# Editing a nanobody against SphR

An aspartate in a loop of SphR, the alkaline phosphatase synthesis transcriptional regulatory protein from Eubacteriales, drew arginines from both CDR1 and CDR3 of the starting nanobody. It belonged to an acidic site that also offered an exposed strand edge and small hydrophobic patches.

Target sequence: MSRINALLRRSDNFNQADTELNSNGIKVKLLKGEVYKNEEQLDLTANEYKLLCLFMENPDIVLSSEQILSKLWDCDENYIDNNTLTVYIRRLRTKIEDNPSDPQKIVTVRRMGYKWNTVD

Starting nanobody: QVQLVESGGGSAQPGGSLRLSCAVSGSNIGIRNAGWFRQAPGKQRELVARISSIGGTTNYADSVKGRFTISRDNGWNTVYLQSNSLKPEDSAVYYCNVQVLNRSTGTRNFYWGQGTQVTVSS

Backbone model:
């Protein structure tokens, strides 16, 4: 079974000390892949989860569509293009935003990309 | 409990400099990400600069590039903003915003300082 995972959990630097992200009303439990909005668990697809984590790990900086697509391709052999990214952004906003039509967490920066907003 | 104390604000002449500091204190903590925001009267709070704890990657608002430098002190959990060549439009309340890891729980949270005023004479 997973003795490597047990040894990694004993290493205090990464797995024990950094297991949960909390920003702008969204909480991510990294070890389980669970996402909560205001204490309610959200049901995200794998790609929505990856996209959310990418944003929350890059707070307040603008990520271009090219940067997002490049990072999402690193983990999978699946193709994601600009049209598909727009769909994932919309779906993610529907799940995490209070008003998806006026997003306050994943904000569009016109002609540049998207950013995670820490100002709540 | 995590506390953030900003200092170093005040008055400056155009072309002058100020060094803002944000001291982060708390039991068993670490800084993962830090930034400075500012808010002028009648405007929304805007990002000035951000720094990641890993690799030291920095990002700046276009309005301050080449004039402002964000940095951190590894030993004391302090974040700095060196603000050079100040202009009247830099006048605002400056807030530090820090992602702090609680090593006891493994949770990263963002915290805001109470703000420090920077006033550049017109």

All structures and effects on binding here were computed by a predictive model, not measured. Numbering runs sequentially along each chain, without an antibody scheme.

That aspartate, Asp18, formed salt bridges with the binder's Arg32 and Arg108. The CDR3 backbone paired with the target from Thr19 to Asn22, while CDR2 and nearby framework residues covered the target's Pro59, Asp60, Ile61 and Val119. Each mutant was built from the best design so far and compared with it.

## G106T and R108Y

With G106T and R108Y in CDR3, the nanobody was predicted to bind far worse. Its Gly106 had made backbone hydrogen bonds with the target's Thr19 and Glu20, and its Arg108 had formed salt bridges with Asp18 and Glu57. No reliable pose emerged, so lost charge and a more constrained backbone were only possible explanations.

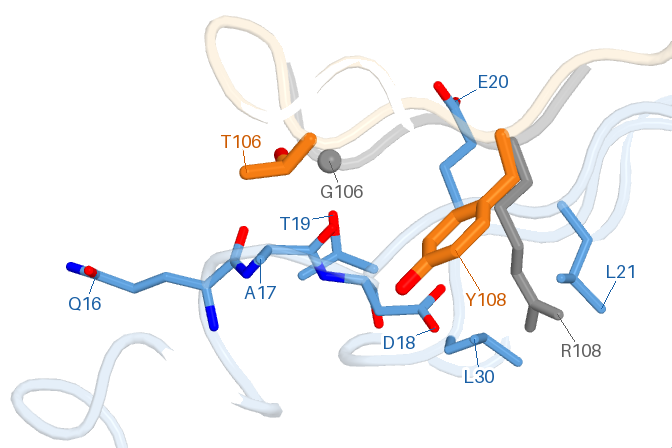
R108Y and G106T are overlaid on the earlier pose, with old side chains gray, new ones orange and target residues, including Asp18 and Glu20, blue. The close-ups each come from a single predicted structure, whose polar contacts are dashed; the text follows the consensus of the predictions, so the two can differ.

## R32N and G106E

Combining R32N with G106E was expected to reduce affinity sharply, and left the pose uncertain. The CDR1 edit removed a positive partner of the target's Asp18, while the CDR3 edit put a carboxylate near the same acidic stretch. Either could have spoiled the charge match.

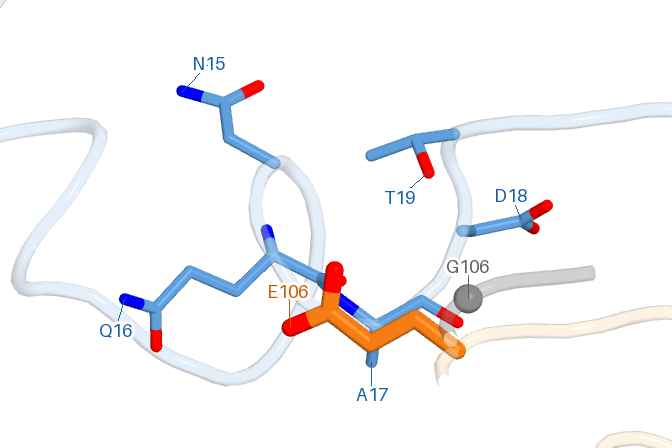
G106E is overlaid on the earlier pose beside target residues Asn15 to Thr19.

## N33S and R108I

N33S with R108I was predicted to impair binding severely. The binder's Ile108 still lay against the target's Leu21 and paired with the Glu20 backbone, but lost the salt bridges and the backbone bond to Asn22. In CDR1, Ser33 only grazed the target's Pro59, where asparagine had packed, and the pose shifted. Hydrophobic contact apparently could not replace arginine's polar interactions, though neither edit was isolated.

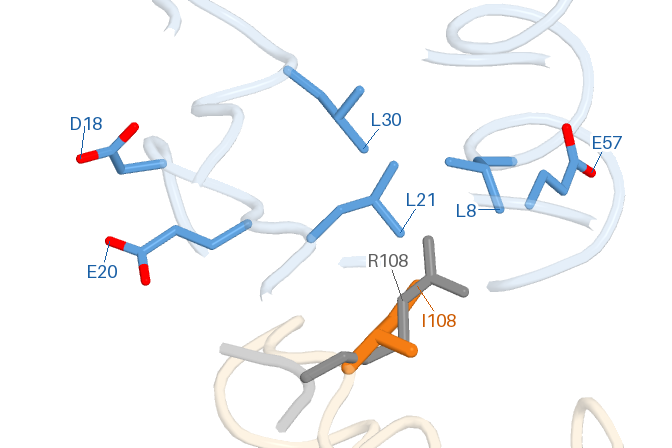
R108I is shown with the target's Asp18, Glu20, Leu21 and Glu57.

## S52A and R108K

The S52A, R108K mutant was predicted to bind much worse and could not be placed reliably. Ser52 in CDR2 had made no consistent contact, which cast suspicion on the binder's Lys108. Lysine kept the charge, but may have lacked the reach and broad hydrogen-bonding group needed to span the target's Asp18 and Glu57.

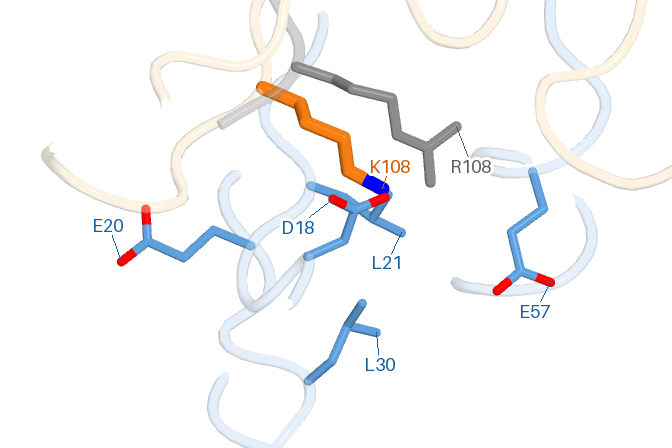
R108K appears among the target's Asp18, Glu20, Leu21 and Glu57.

## R32Y and R108N

R32Y plus R108N was expected to reduce affinity greatly. Both binder arginines that had paired with the target's Asp18 became neutral residues. That plausibly left the carboxylate without a partner, although there was no dependable structure to inspect.

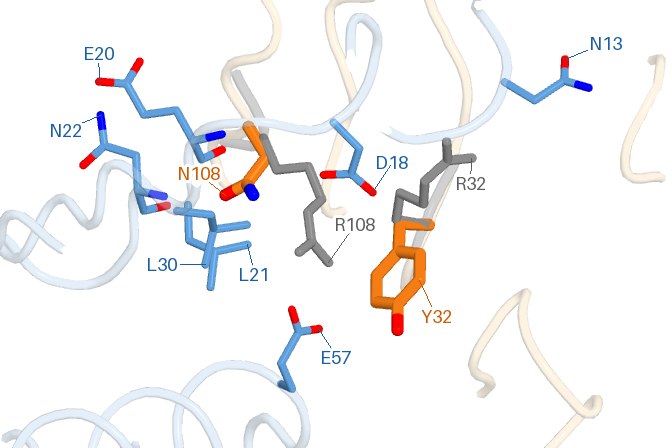
R108N and R32Y are superimposed on the earlier pose near the target's Asp18 and Glu57.

## R108M and F110A

Editing CDR3 with R108M and F110A was predicted to impair binding heavily, with no clear pose. The binder's Phe110 had rested against the target's Ser23, Pro59 and Thr118, a surface alanine could hardly cover. Methionine offered length without charge, so both packing and electrostatics probably suffered.

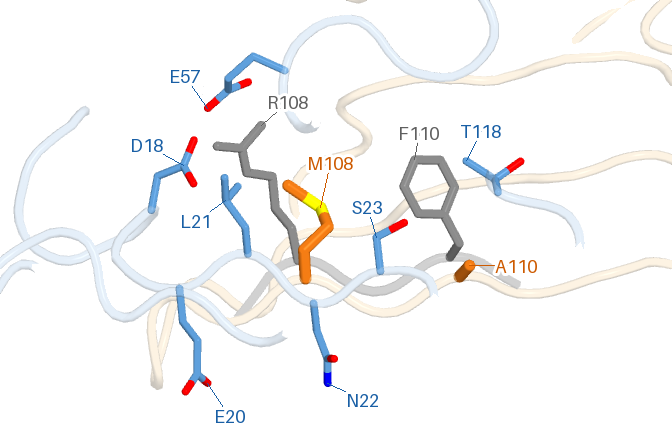
R108M and F110A are overlaid on the earlier pose by the target's Asp18, Ser23 and Thr118.

## R103L and S104D

With R103L and S104D in CDR3, the nanobody was predicted to bind better. Neither original residue had held a steady contact. The new Leu103 packed against the target's Phe14, while Asp104 stayed free and the binder's Asn33 loosened from the target's Pro59. Leucine against an aromatic ring offered a plausible gain, but the aspartate might also have influenced the loop. Both edits were carried forward.

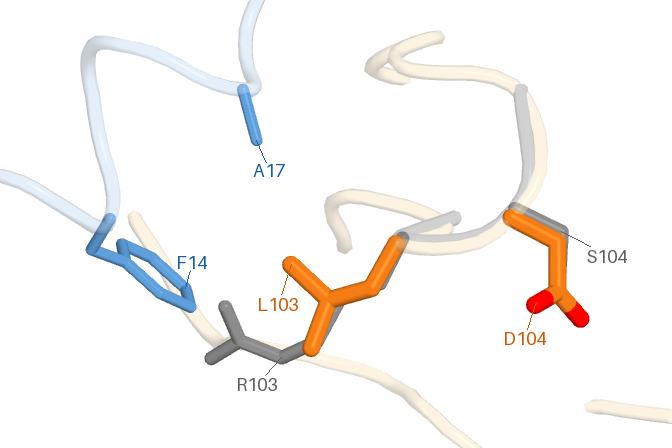
R103L and S104D are shown with the target's Phe14 and Ala17.

## R50Y and L103I

R50Y together with L103I was expected to reduce affinity steeply, and gave no trustworthy pose. Arg50 in CDR2 had formed a salt bridge with the target's Asp60 and a hydrogen bond to the Pro59 backbone. Tyrosine could not supply that charge, and isoleucine's branching may have fitted the target's Phe14 less well.

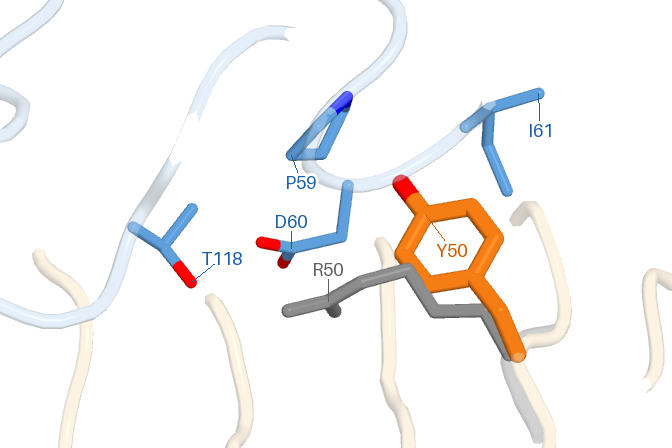
R50Y is laid onto the earlier pose beside the target's Pro59, Asp60 and Ile61.

## S52I and T57I

The CDR2 edits S52I and T57I were predicted to impair binding greatly. Both previously unengaged positions now packed against the target's Ile61, and Ile52 also reached Pro59. However, the binder's Arg50 left Pro59 and bonded to the target's Thr118, while framework Phe37 lost the target's Asp60. With contacts both gained and lost, the structure did not clearly explain so large a drop.

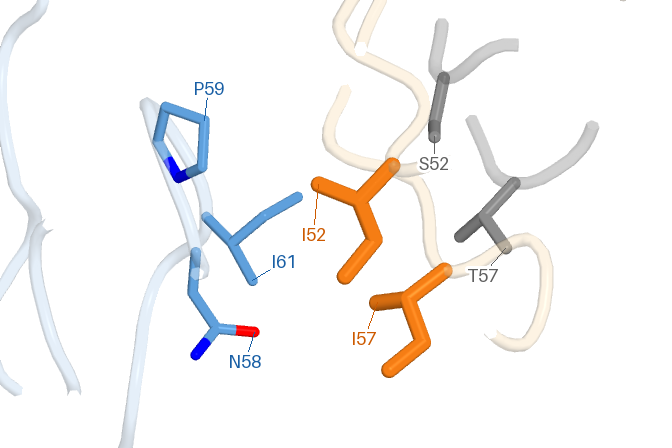
S52I and T57I appear beside the target's Asn58, Pro59 and Ile61.

## I54V and G106H

A mutant carrying I54V and G106H was predicted to bind far worse, its placement unresolved. Ile54 in CDR2 had only brushed the target's Asn15. The likelier problem was a bulky histidine where the binder's Gly106 had bonded to the target's Thr19 and Glu20.

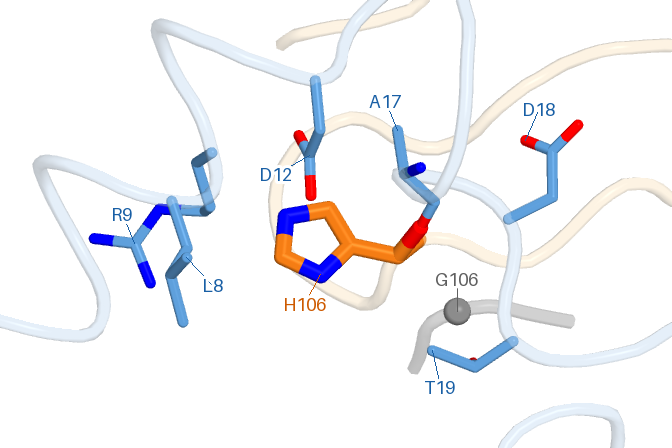
G106H is shown with target residues including Ala17, Asp18 and Thr19.

## R32H and F110Y

R32H and F110Y were expected to reduce affinity by a wide margin, and yielded no convincing pose. By then the binder's Arg32 had contacted the target's Phe14 and Asn15 as well as Asp18. Shorter, mostly neutral histidine probably could not do the same, while tyrosine added a hydroxyl that might have been costly to bury.

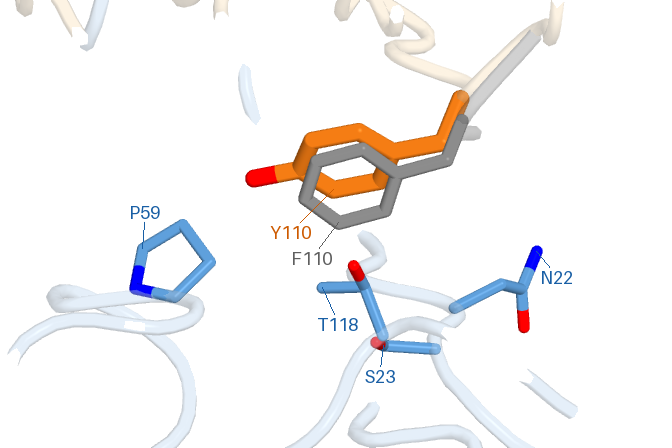
F110Y is overlaid on the earlier pose among the target's Ser23, Pro59 and Thr118.

## L103A and F110Y

Pairing L103A with F110Y was predicted to impair binding severely, again without a reliable structure. Alanine removed most of the side chain that had met the target's Phe14. The binder's Tyr110 remained a suspect, but both times it had come with another potentially damaging edit.

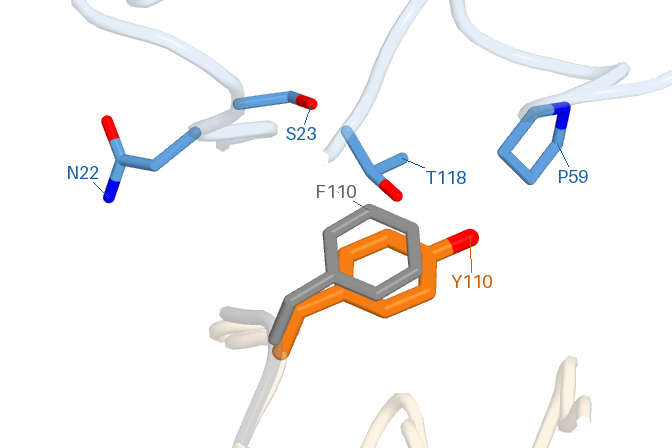
F110Y is superimposed on the earlier pose near the target's Asn22, Ser23, Pro59 and Thr118.

## G30L and L101N

After G30L and L101N, the nanobody was predicted to bind much worse and had no settled pose. Leu101 in CDR3 had packed against the target's Phe14 and Asp18, whereas Gly30 in CDR1 had just skimmed Phe14. Polar asparagine may have weakened that packing, or the new leucine may have crowded it.

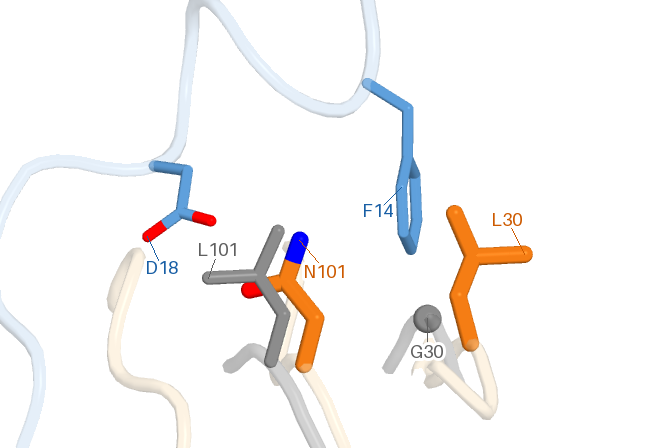
L101N and G30L are laid onto the earlier pose beside the target's Phe14 and Asp18.

## G30S and N33S

The CDR1 edits G30S and N33S were expected to enhance affinity. Ser30 made no steady contact and Ser33, like the asparagine before it, only grazed the target's Pro59, but the pose shifted. The binder's Thr57 now packed against the target's Ile61, its Asn59 bonded to the Asp60 backbone, and its Thr105 backbone bonded to Thr19.

In exchange, the binder's Arg32 lost its salt bridge, Phe37 left the target's Asp60, and Arg50 lost its bond to the target's Pro59. The benefit therefore seemed indirect. Both edits were kept, which also pointed to R108I as the main liability in the earlier N33S mutant.

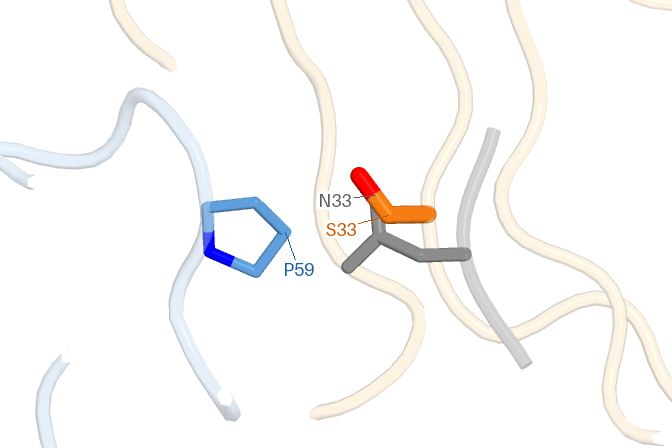
N33S is shown next to the target's Pro59.

## L103I and T107G

L103I with T107G was predicted to impair binding sharply, leaving the pose in doubt. In the shifted complex, the binder's Leu103 had only brushed the target's Ala17, while its Thr107 had packed against Glu20. Glycine removed that side chain and may have made the paired stretch of CDR3 too flexible.

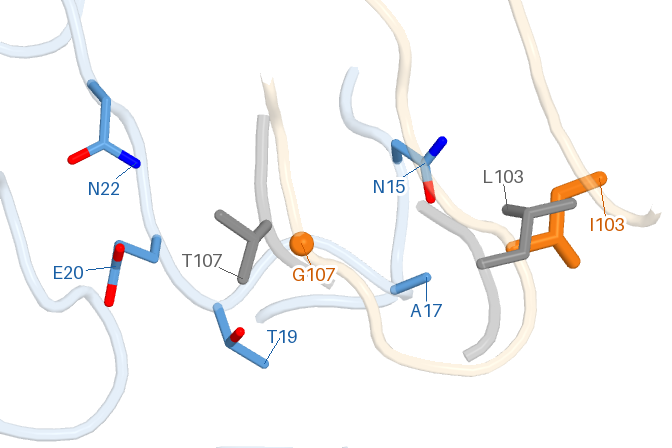
T107G and L103I are overlaid on the earlier pose near the target's Ala17 and Glu20.

## G106A and R108M

The G106A, R108M mutant was predicted to bind far worse, with no credible placement. Both binder positions had made backbone bonds along the target's edge, and Arg108 had retained its salt bridge to Asp18. Methionine could not keep that bridge, so the cost of alanine's added methyl remained unknown.

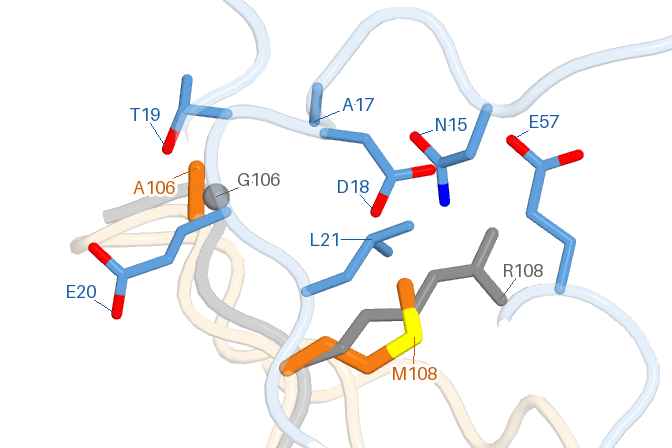
R108M and G106A are superimposed on the earlier pose by the target's Asp18, Thr19 and Glu20.

## S30R and S52Q

S30R and S52Q were expected to leave affinity about unchanged. The binder's Arg30 made a glancing contact with the target's Gln16. In CDR2, where serine had only grazed the target's Ile61, Gln52 packed against it and hydrogen-bonded to Asn58. The cost of ordering longer side chains may have offset these contacts, and neither edit was kept.

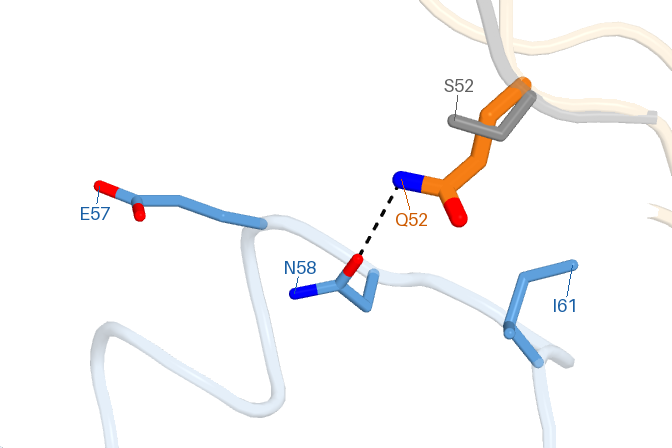
S52Q appears with the target's Glu57, Asn58 and Ile61.

## The final design and what the predictions favored

The best design overall carried G30S, N33S, R103L and S104D, and was predicted to bind far better than the starting nanobody.

Final sequence: QVQLVESGGGSAQPGGSLRLSCAVSGSNISIRSAGWFRQAPGKQRELVARISSIGGTTNYADSVKGRFTISRDNGWNTVYLQSNSLKPEDSAVYYCNVQVLNLDTGTRNFYWGQGTQVTVSS

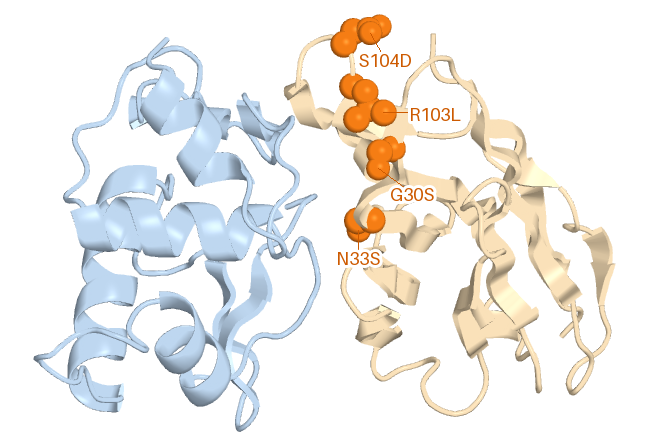
The whole complex shows the target in pale blue and the binder in pale orange, with side chains that differ from the start as orange spheres.

The predictions favored a CDR3 whose backbone paired with the target from Thr19 to Asn22. On the binder, that meant a compact Gly106, Thr107 against the target's Glu20, Arg108 reaching its Asp18, and a polar Asn109 bonding to its Asn22. Hydrophobic binder residues flanked this stretch: Leu101, Phe110 over the target's Pro59 and Thr118, and framework Phe37 and Trp112 on its Val119. In CDR2, Arg50 supplied a positive charge for the target's Asp60, while Thr57 and Asn59 lay against its Ile61.

Because edits came in pairs, preferences at single positions remained inferences. Predicted gains came at the margins, with small polar residues at binder positions 30 and 33 and a leucine and aspartate at 103 and 104. The predictions argued against replacing the binder's Arg108 (even with lysine) or Arg50, enlarging Gly106, stripping Thr107, altering Phe110, making Leu101 polar, or putting isoleucines at both 52 and 57.